Variants of a minibinder against a Bacillaceae FeS cluster biogenesis domain-containing protein

The target is an FeS cluster biogenesis domain-containing protein from Bacillaceae: MKEEDNMKLTVTETALEKIQALQDETHRYLVLFYDTVGIGCKVNGIPTVRLAEEPRARDIEVESEALPALIDQQQEVFFAEEVKLDFSNNVFRLSSKEGYLNALIPQTHLTQTDFIENKTEASRGDSC

The starting minibinder is: PSKEELIEIYIKEMEEFAKKYGLEEQFYLFRDAFLEQIEYQGNPSKAMFAYLFRNFLQILKELAEEKLAKEAANS

Backbone model:
């Protein structure tokens, strides 16, 4: 029997405090996304986070007690069923129980908004 | 250059930056975390290495700026 499962995100107290310091009042959502644009390779990316004003059309809820969290349904496969966002030594870290998904997220990435993902259209013949 | 050569070059550059600003302890912690992530991901491409190194440098720059601002406030 298949259960309906949302991804779960644990946000540590230190991470939540830092997010609240970085958030302005309009960017209420934490978005998990798979960044291929920063790498320049559409077939190879890295999980990361940002803040957002509004849900996107394909966003689904990520279960989190700390704050509203979202993920593009098409990108969920790049994450884990349970992920943790922490902040220590002035960096954000995104992990699963298997290891770091992204161990060194600069805090400025959270305030870089919204437009990055819309540039990642598939391109045949890309080599990475 | 090979991935191993790029790693050595980037690590040296970041270590020198860290020493300039007294951030050696933070550099070694970040280096350990960076190496753990590389092990977890297996064989990242050169583009992935470059991206990860840019993020690493950004973090050190932010720390250096915070350190200098704190020192200026205490003068």
């Amino acid at each position: 029997m298949k259960e309906e499962d949302n991804m779960k995100l644990t946000v540590t107290e230190t991470a939540l405090e830092k997010i609240q310091a970085l958030q302005d009042e309009t960017h209420r959502y934490l978005v998990l996304f798979y960044d291929t644009v920063g790498i320049g390779c559409k077939v190879n990316g890295i999980p990361t986070v940002r803040l957002a004003e509004e849900p996107r059309a394909r966003d689904i809820e990520v279960e989190s007690e700390a704050l509203p969290a979202l993920i593009d349904q098409q990108q969920e496969v790049f994450f884990a069923e349970e992920v943790k966002l922490d902040f220590s030594n002035n960096v954000f870290r995104l992990s699963s129980k298997e290891g770091y998904l992204n161990a060194l997220i600069p805090q400025t990435h959270l305030t870089q908004t919204d437009f990055i993902e819309n540039k990642t259209e598939a391109s045949r013949g890309d080599s990475c | 250059p090979s991935k191993e050569e790029l790693i050595e070059i980037y690590i040296k550059e970041m270590e020198e930056f860290a020493k300039k600003y007294g951030l050696e302890e933070q550099f070694y912690l970040f280096r350990d975390a960076f190496l753990e992530q590389i092990e977890y991901q297996g064989n990242p491409s050169k583009a992935m290495f470059a991206y990860l190194f840019r993020n690493f440098l950004q973090i050190l720059k932010e720390l250096a700026e915070e350190k200098l601002a704190k020192e200026a406030a205490n003068s």

Every structure and binding outcome here is computed, not measured.

The first mutant is F30I+A33L+L63M. On binder helix 2, F30 rests against target N89, V91 and L104, and A33 just reaches target R93 and A103; on helix 3, L63 meets target N90. Swapping in these edits gives a stronger predicted binder, which becomes the template, the design that later edits are made on and compared with. L33 now lies against target R93, M63 keeps the old contact, I30 pulls back, and binder L52 and N55 engage target L104. Losing the ring may let the helices seat differently, but no edit can take sole credit.

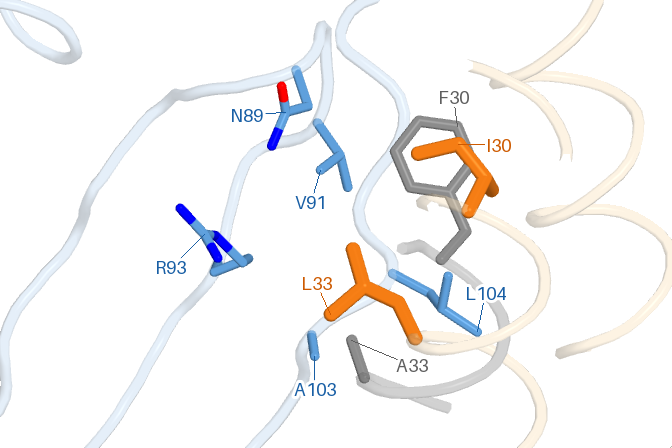
F30I and A33L near target N89, V91, R93 and L104, with old side chains gray, new ones orange and target residues blue. Here and below, any dashes link polar atoms that lie close in one sampled model; the discussion ignores those that don't recur across predictions.

In L29I+Y51R+L52K, the original L29 grazes target N89, L52 leans on target L104, and Y51 hydrogen-bonds to target D35 while covering G38, I39 and I46. Predicted affinity drops sharply. The binder cannot be placed reliably, so there are no new contacts to read, though putting positive charges against hydrophobic surface is a plausible cost.

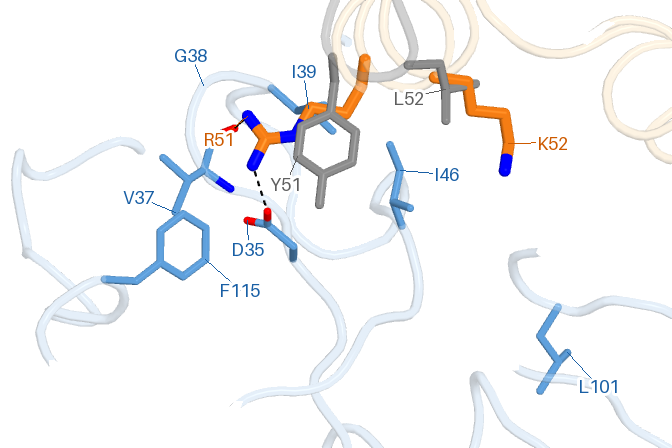
Y51R and L52K, with target D35, G38, I39 and I46.

Q41R+E62G changes a glutamine that brushes target I46 and a glutamate that hydrogen-bonds to target Q107 and T108, largely through their backbone. When the pair is introduced, the modelled complex is much weaker. R41 gains a bond to the backbone of target L101, but G62 holds nothing. I suspect the lost glutamate bonds, and perhaps a looser helix, outweigh that gain.

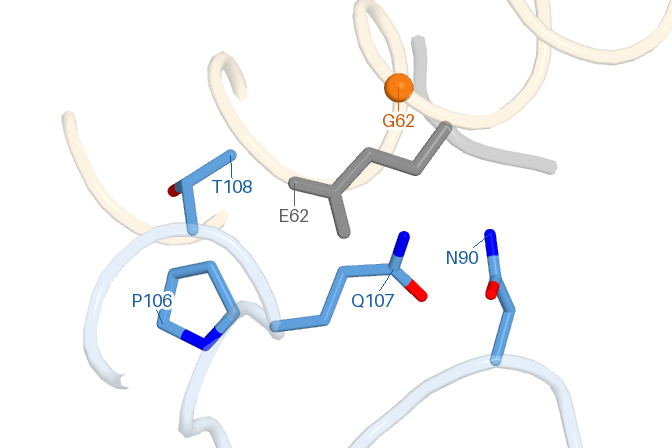
E62G beside target P106, Q107 and T108.

Next is L29Y+I59W+M63Q. Binder I59 sits among target V91, L104 and P106, with L29 near target N89 and M63 against target N90. With these installed, the binder is predicted to be far inferior. All the new side chains make hydrogen bonds, yet W59 misses target P106, and binder L33, F34 and L52 lose their packing. Tryptophan may be too bulky for this patch.

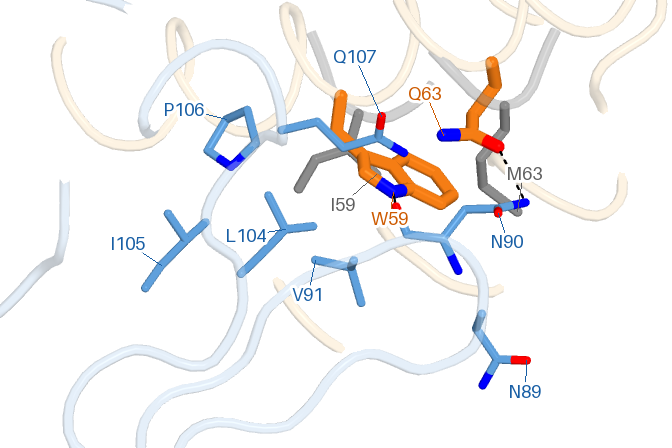
I59W and M63Q against target N90, V91, L104 and P106.

Q41H alters only the helix 2 glutamine at the edge of target I46. In this variant, the interaction is predicted to be disfavoured. Histidine makes the same glancing contact, so the contacts do not explain the loss.

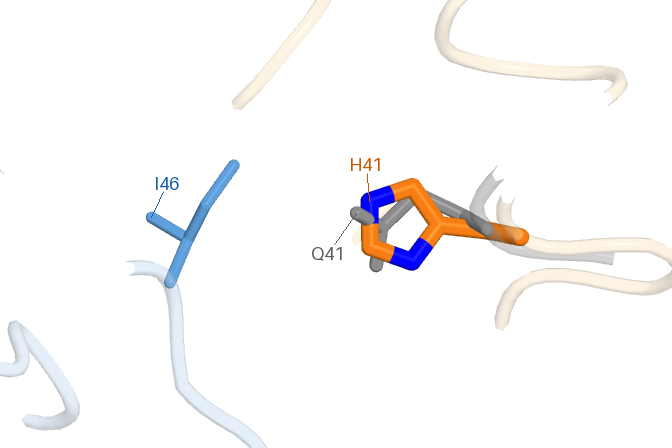
Q41H next to target I46.

Q41F puts phenylalanine at that same spot beside target I46. The swap leaves an about equally good binder in the prediction. The ring does settle onto that isoleucine, but extra packing here seems to be worth little.

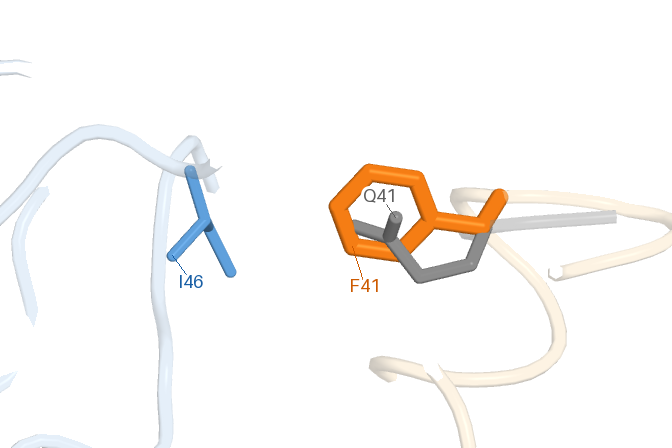
Q41F next to target I46.

M48F+N55S lies on helix 3, where M48 covers target I39, G45 and I46, and N55 touches target P106 and bonds to the backbone of L104. Predicted affinity is essentially flat. F48 covers the same residues, S55 gives up the bond, and binder Q37 gains one to the backbone of target L101. Both positions look tolerant, unless their effects cancel.

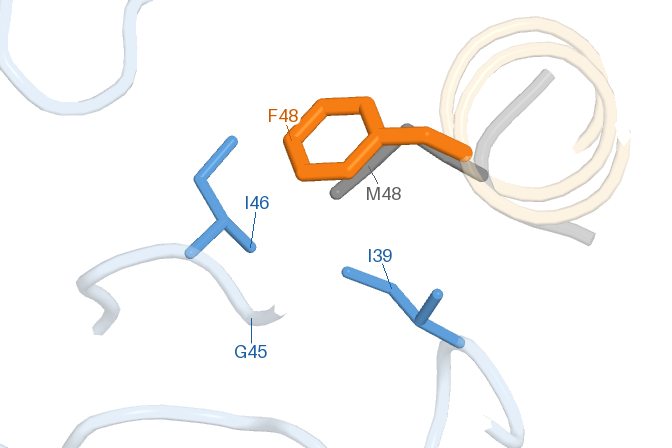
M48F over target I39, G45 and I46.

Y40I+N55I+E62L replaces a tyrosine that skims target Y100, along with the side chains bonding to the target backbone at L104, Q107 and T108. When these go in, the complex is predicted to be far weaker, and no trustworthy binding mode emerges. Aliphatic side chains cannot make those bonds; since the previous mutant tolerates losing the one from N55, E62L is the likelier culprit.

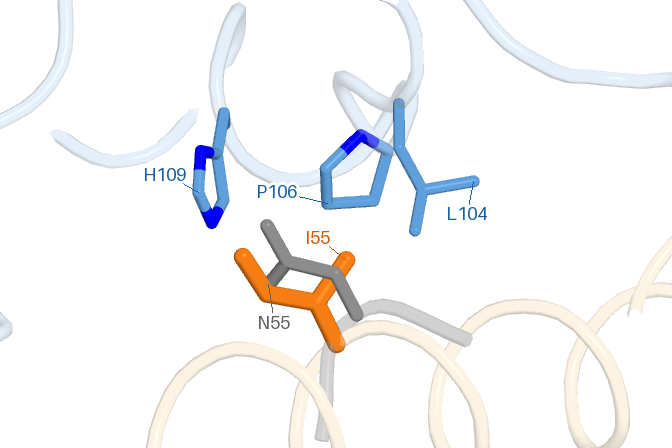
N55I near target L104, P106 and H109.

Y51I+R54K edits the tyrosine bonded to target D35 and the arginine bonded to the backbone of target G38. With both installed, the binder is expected to be inferior. I51 touches target V37 and I46, while K54 finds no lasting partner. Both hydrogen bonds are gone, which probably accounts for the decline.

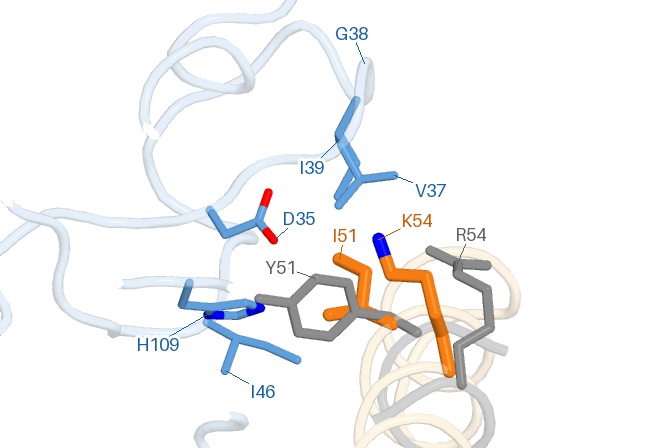
Y51I and R54K around target D35, V37, G38 and I46.

In A47G+S75Q, the alanine on helix 3 lightly touches target I39, and the C-terminal serine has no stable contact. Under this variant the computed interaction is favoured, and it becomes the template. G47 still only grazes the isoleucine and Q75 stays free, so the contacts offer no explanation.

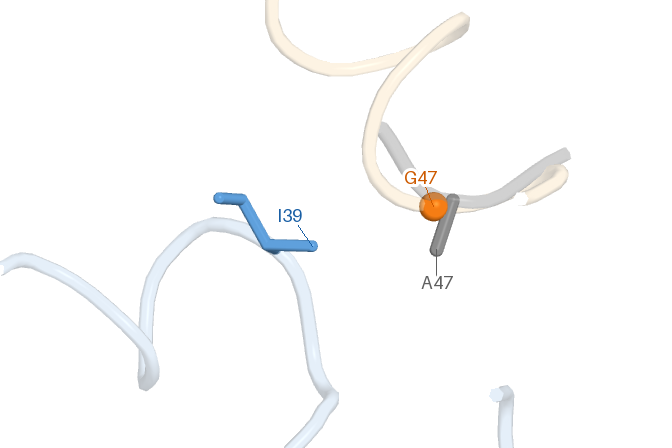
A47G beside target I39.

I59Q changes just the isoleucine nestled among target V91, L104 and P106. Swapping in glutamine leaves a much weaker predicted binder. Q59 bonds to the backbone of target N90 but loses P106, as tryptophan did. The patch appears to need a well-fitted nonpolar side chain, for which a hydrogen bond is no substitute.

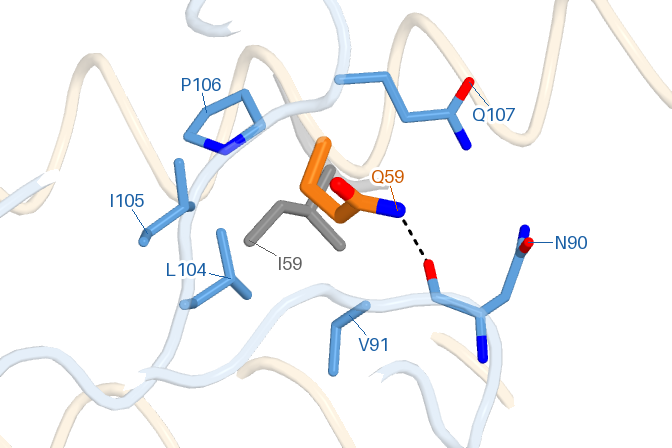
I59Q among target N90, V91, L104 and P106.

F34T removes a helix 2 ring that rests on target L104. Predicted affinity hardly moves. Threonine still reaches the leucine, so a large side chain seems unnecessary here, even though a few contacts elsewhere lapse.

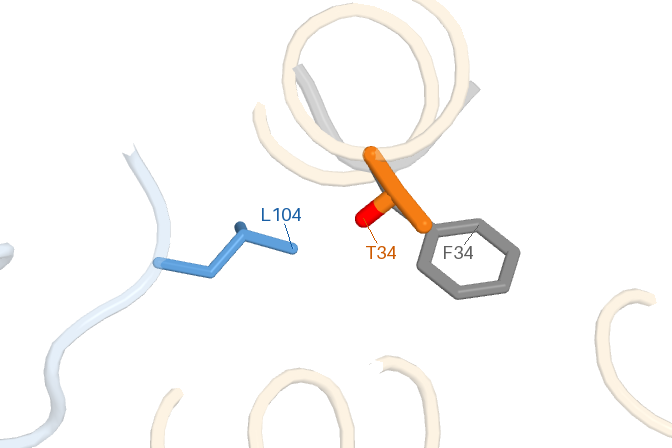
F34T beside target L104.

E25K+N43H alters a helix 2 residue and a loop residue, neither in regular contact with the target. When they are introduced, the modelled complex is about as tight as before. The new side chains also stay clear, presumably why even a charge reversal passes unnoticed.

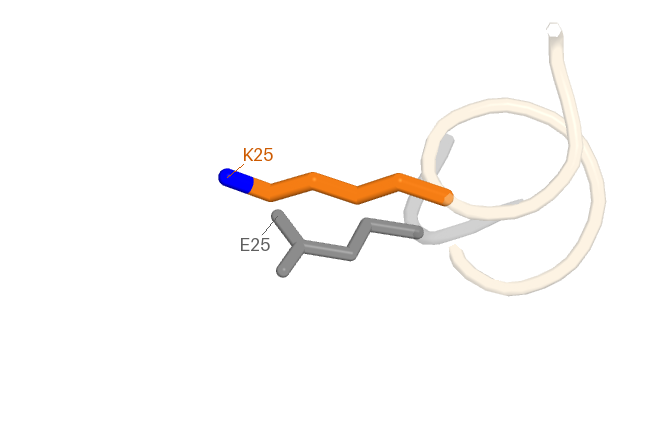
E25K, with no target residue close enough to draw.

F56S concerns a helix 3 phenylalanine that touches target L104 in the starting design but has no consistent contact in the template. With serine installed, the binder is predicted to be far superior, and this is the new template. S56 itself only brushes that leucine, but binder L33 now reaches it, Q37 meets target I46, and I59 adds target I105, while binder N55 loses its hydrogen bonds. My reading is that removing the ring lets its neighbours fit the target more closely.

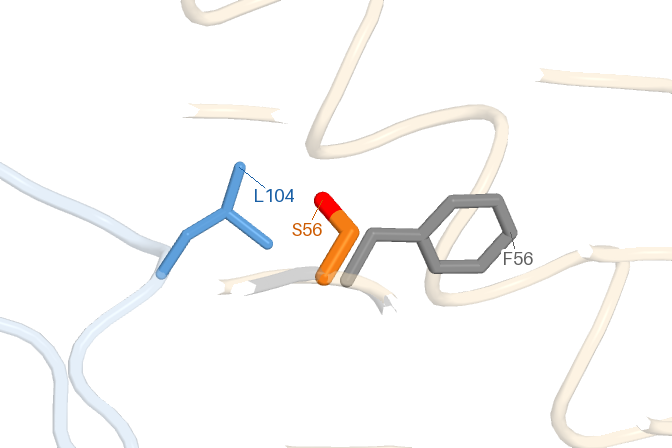
F56S near target L104.

In F34Y+Y40D+Q58E, the outgoing F34 skims target L104, Y40 lies against target Y100, and Q58 against target P106 and T108. The predicted interaction is largely unaffected, so the template stays. Y34 makes fuller contact and E58 hydrogen-bonds to target T108, whereas D40 nearly lets go of its partner. Small gains and losses may balance.

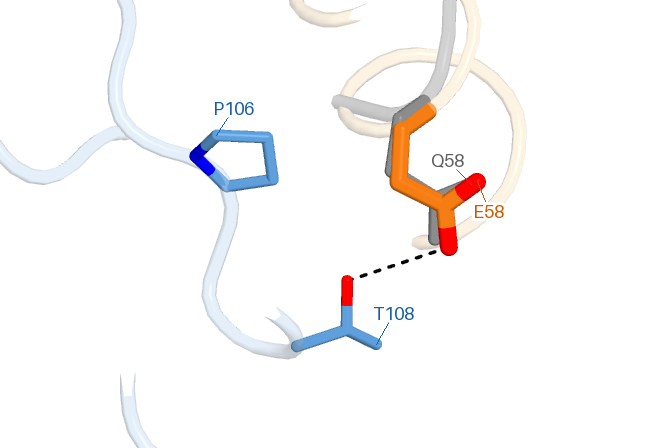
Q58E beside target P106 and T108.

Next comes Q37L+I59V+E62Q. Binder Q37 bonds to the target backbone at L101 and A103, E62 does so at Q107 and T108, and I59 fills the patch around target L104. Swapping these in gives a far weaker binder by prediction. L37 and Q62 still touch the target but lose those bonds, and V59 no longer reaches target L104 or I105. Any of these losses could contribute.

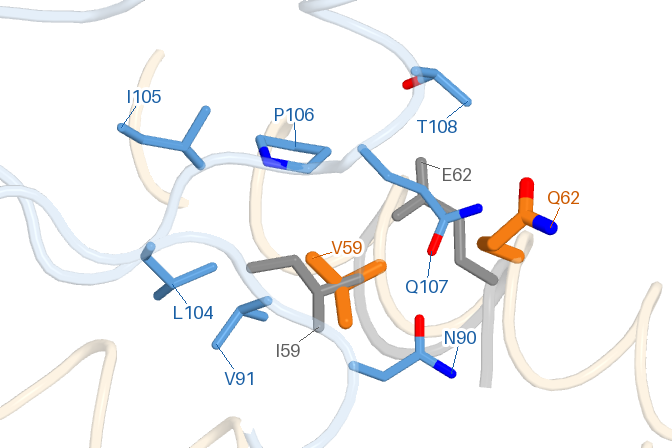
I59V and E62Q with target V91, L104, P106, Q107 and T108.

Y51L isolates the tyrosine that bonds to target D35 and lies over G38, I39 and I46. Predicted affinity goes down. Leucine keeps the contacts with both isoleucines but loses the rest, and a new salt bridge from binder R54 to target D35 does not make up the difference. The tyrosine's reach and hydroxyl probably both help.

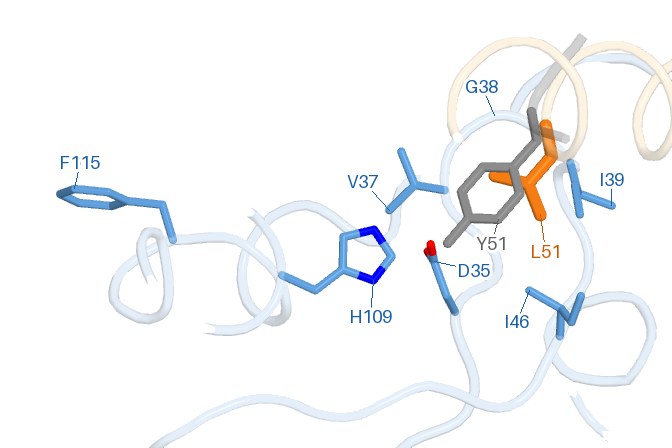
Y51L facing target D35, G38, I39 and I46.

N55S now appears alone, on a template where the asparagine only rests against target P106. When it is introduced, the computed complex is much the same in strength. Serine touches target L104 instead, which suggests that either small polar residue will do.

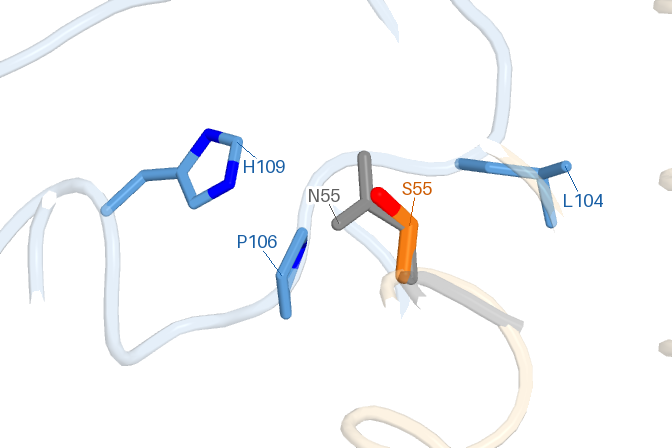
N55S near target L104 and P106.

Q37F+L52N+E62M replaces the backbone-bonding Q37 and E62, plus a leucine lightly touching target I46 and L104. With these installed, the binder is predicted to be greatly inferior. F37 spreads across target I46 and Y100 through L104, N52 stays peripheral, and M62 touches target Q107. The backbone bonds from both positions vanish, and broader packing apparently cannot replace them.

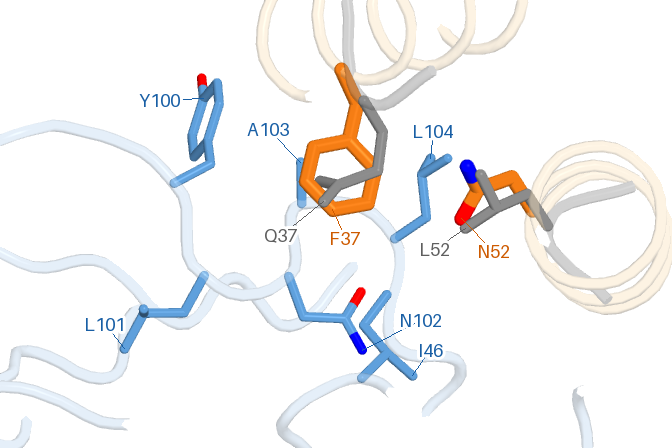
Q37F and L52N with target I46 and Y100 through L104.

The best design overall is F30I+A33L+A47G+F56S+L63M+S75Q, predicted to bind far better than the start, with a confidently modelled interface: PSKEELIEIYIKEMEEFAKKYGLEEQFYLIRDLFLEQIEYQGNPSKGMFAYLFRNSLQILKEMAEEKLAKEAANQ

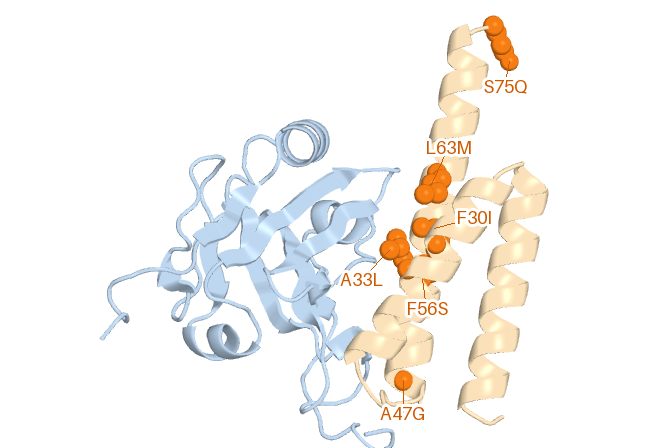
The whole final complex, with the target pale blue, the binder pale orange and side chains that differ from the start as orange spheres.

The predictions favour a compact hydrophobic centre flanked by specific hydrogen bonds. Binder position 59 wants an isoleucine against target V91, L104, I105 and P106, and position 51 a tyrosine that covers target I39 and I46 while bonding to D35; single edits support both. Glutamine at binder 37 and glutamate at 62 bond to the target backbone, at L101 and A103 and at Q107 and T108 respectively. Every mutant replacing either fares far worse, although always alongside other edits.

Around these, the predictions prefer a small serine to phenylalanine at binder 56, and accept leucine at 33 and methionine at 63 against target R93 and N90. Binder positions 34, 48 and 55 allow some variation. What to avoid is a bulky or polar residue at 59, an aliphatic one at 51, and trading the backbone hydrogen bonds for more hydrophobic surface.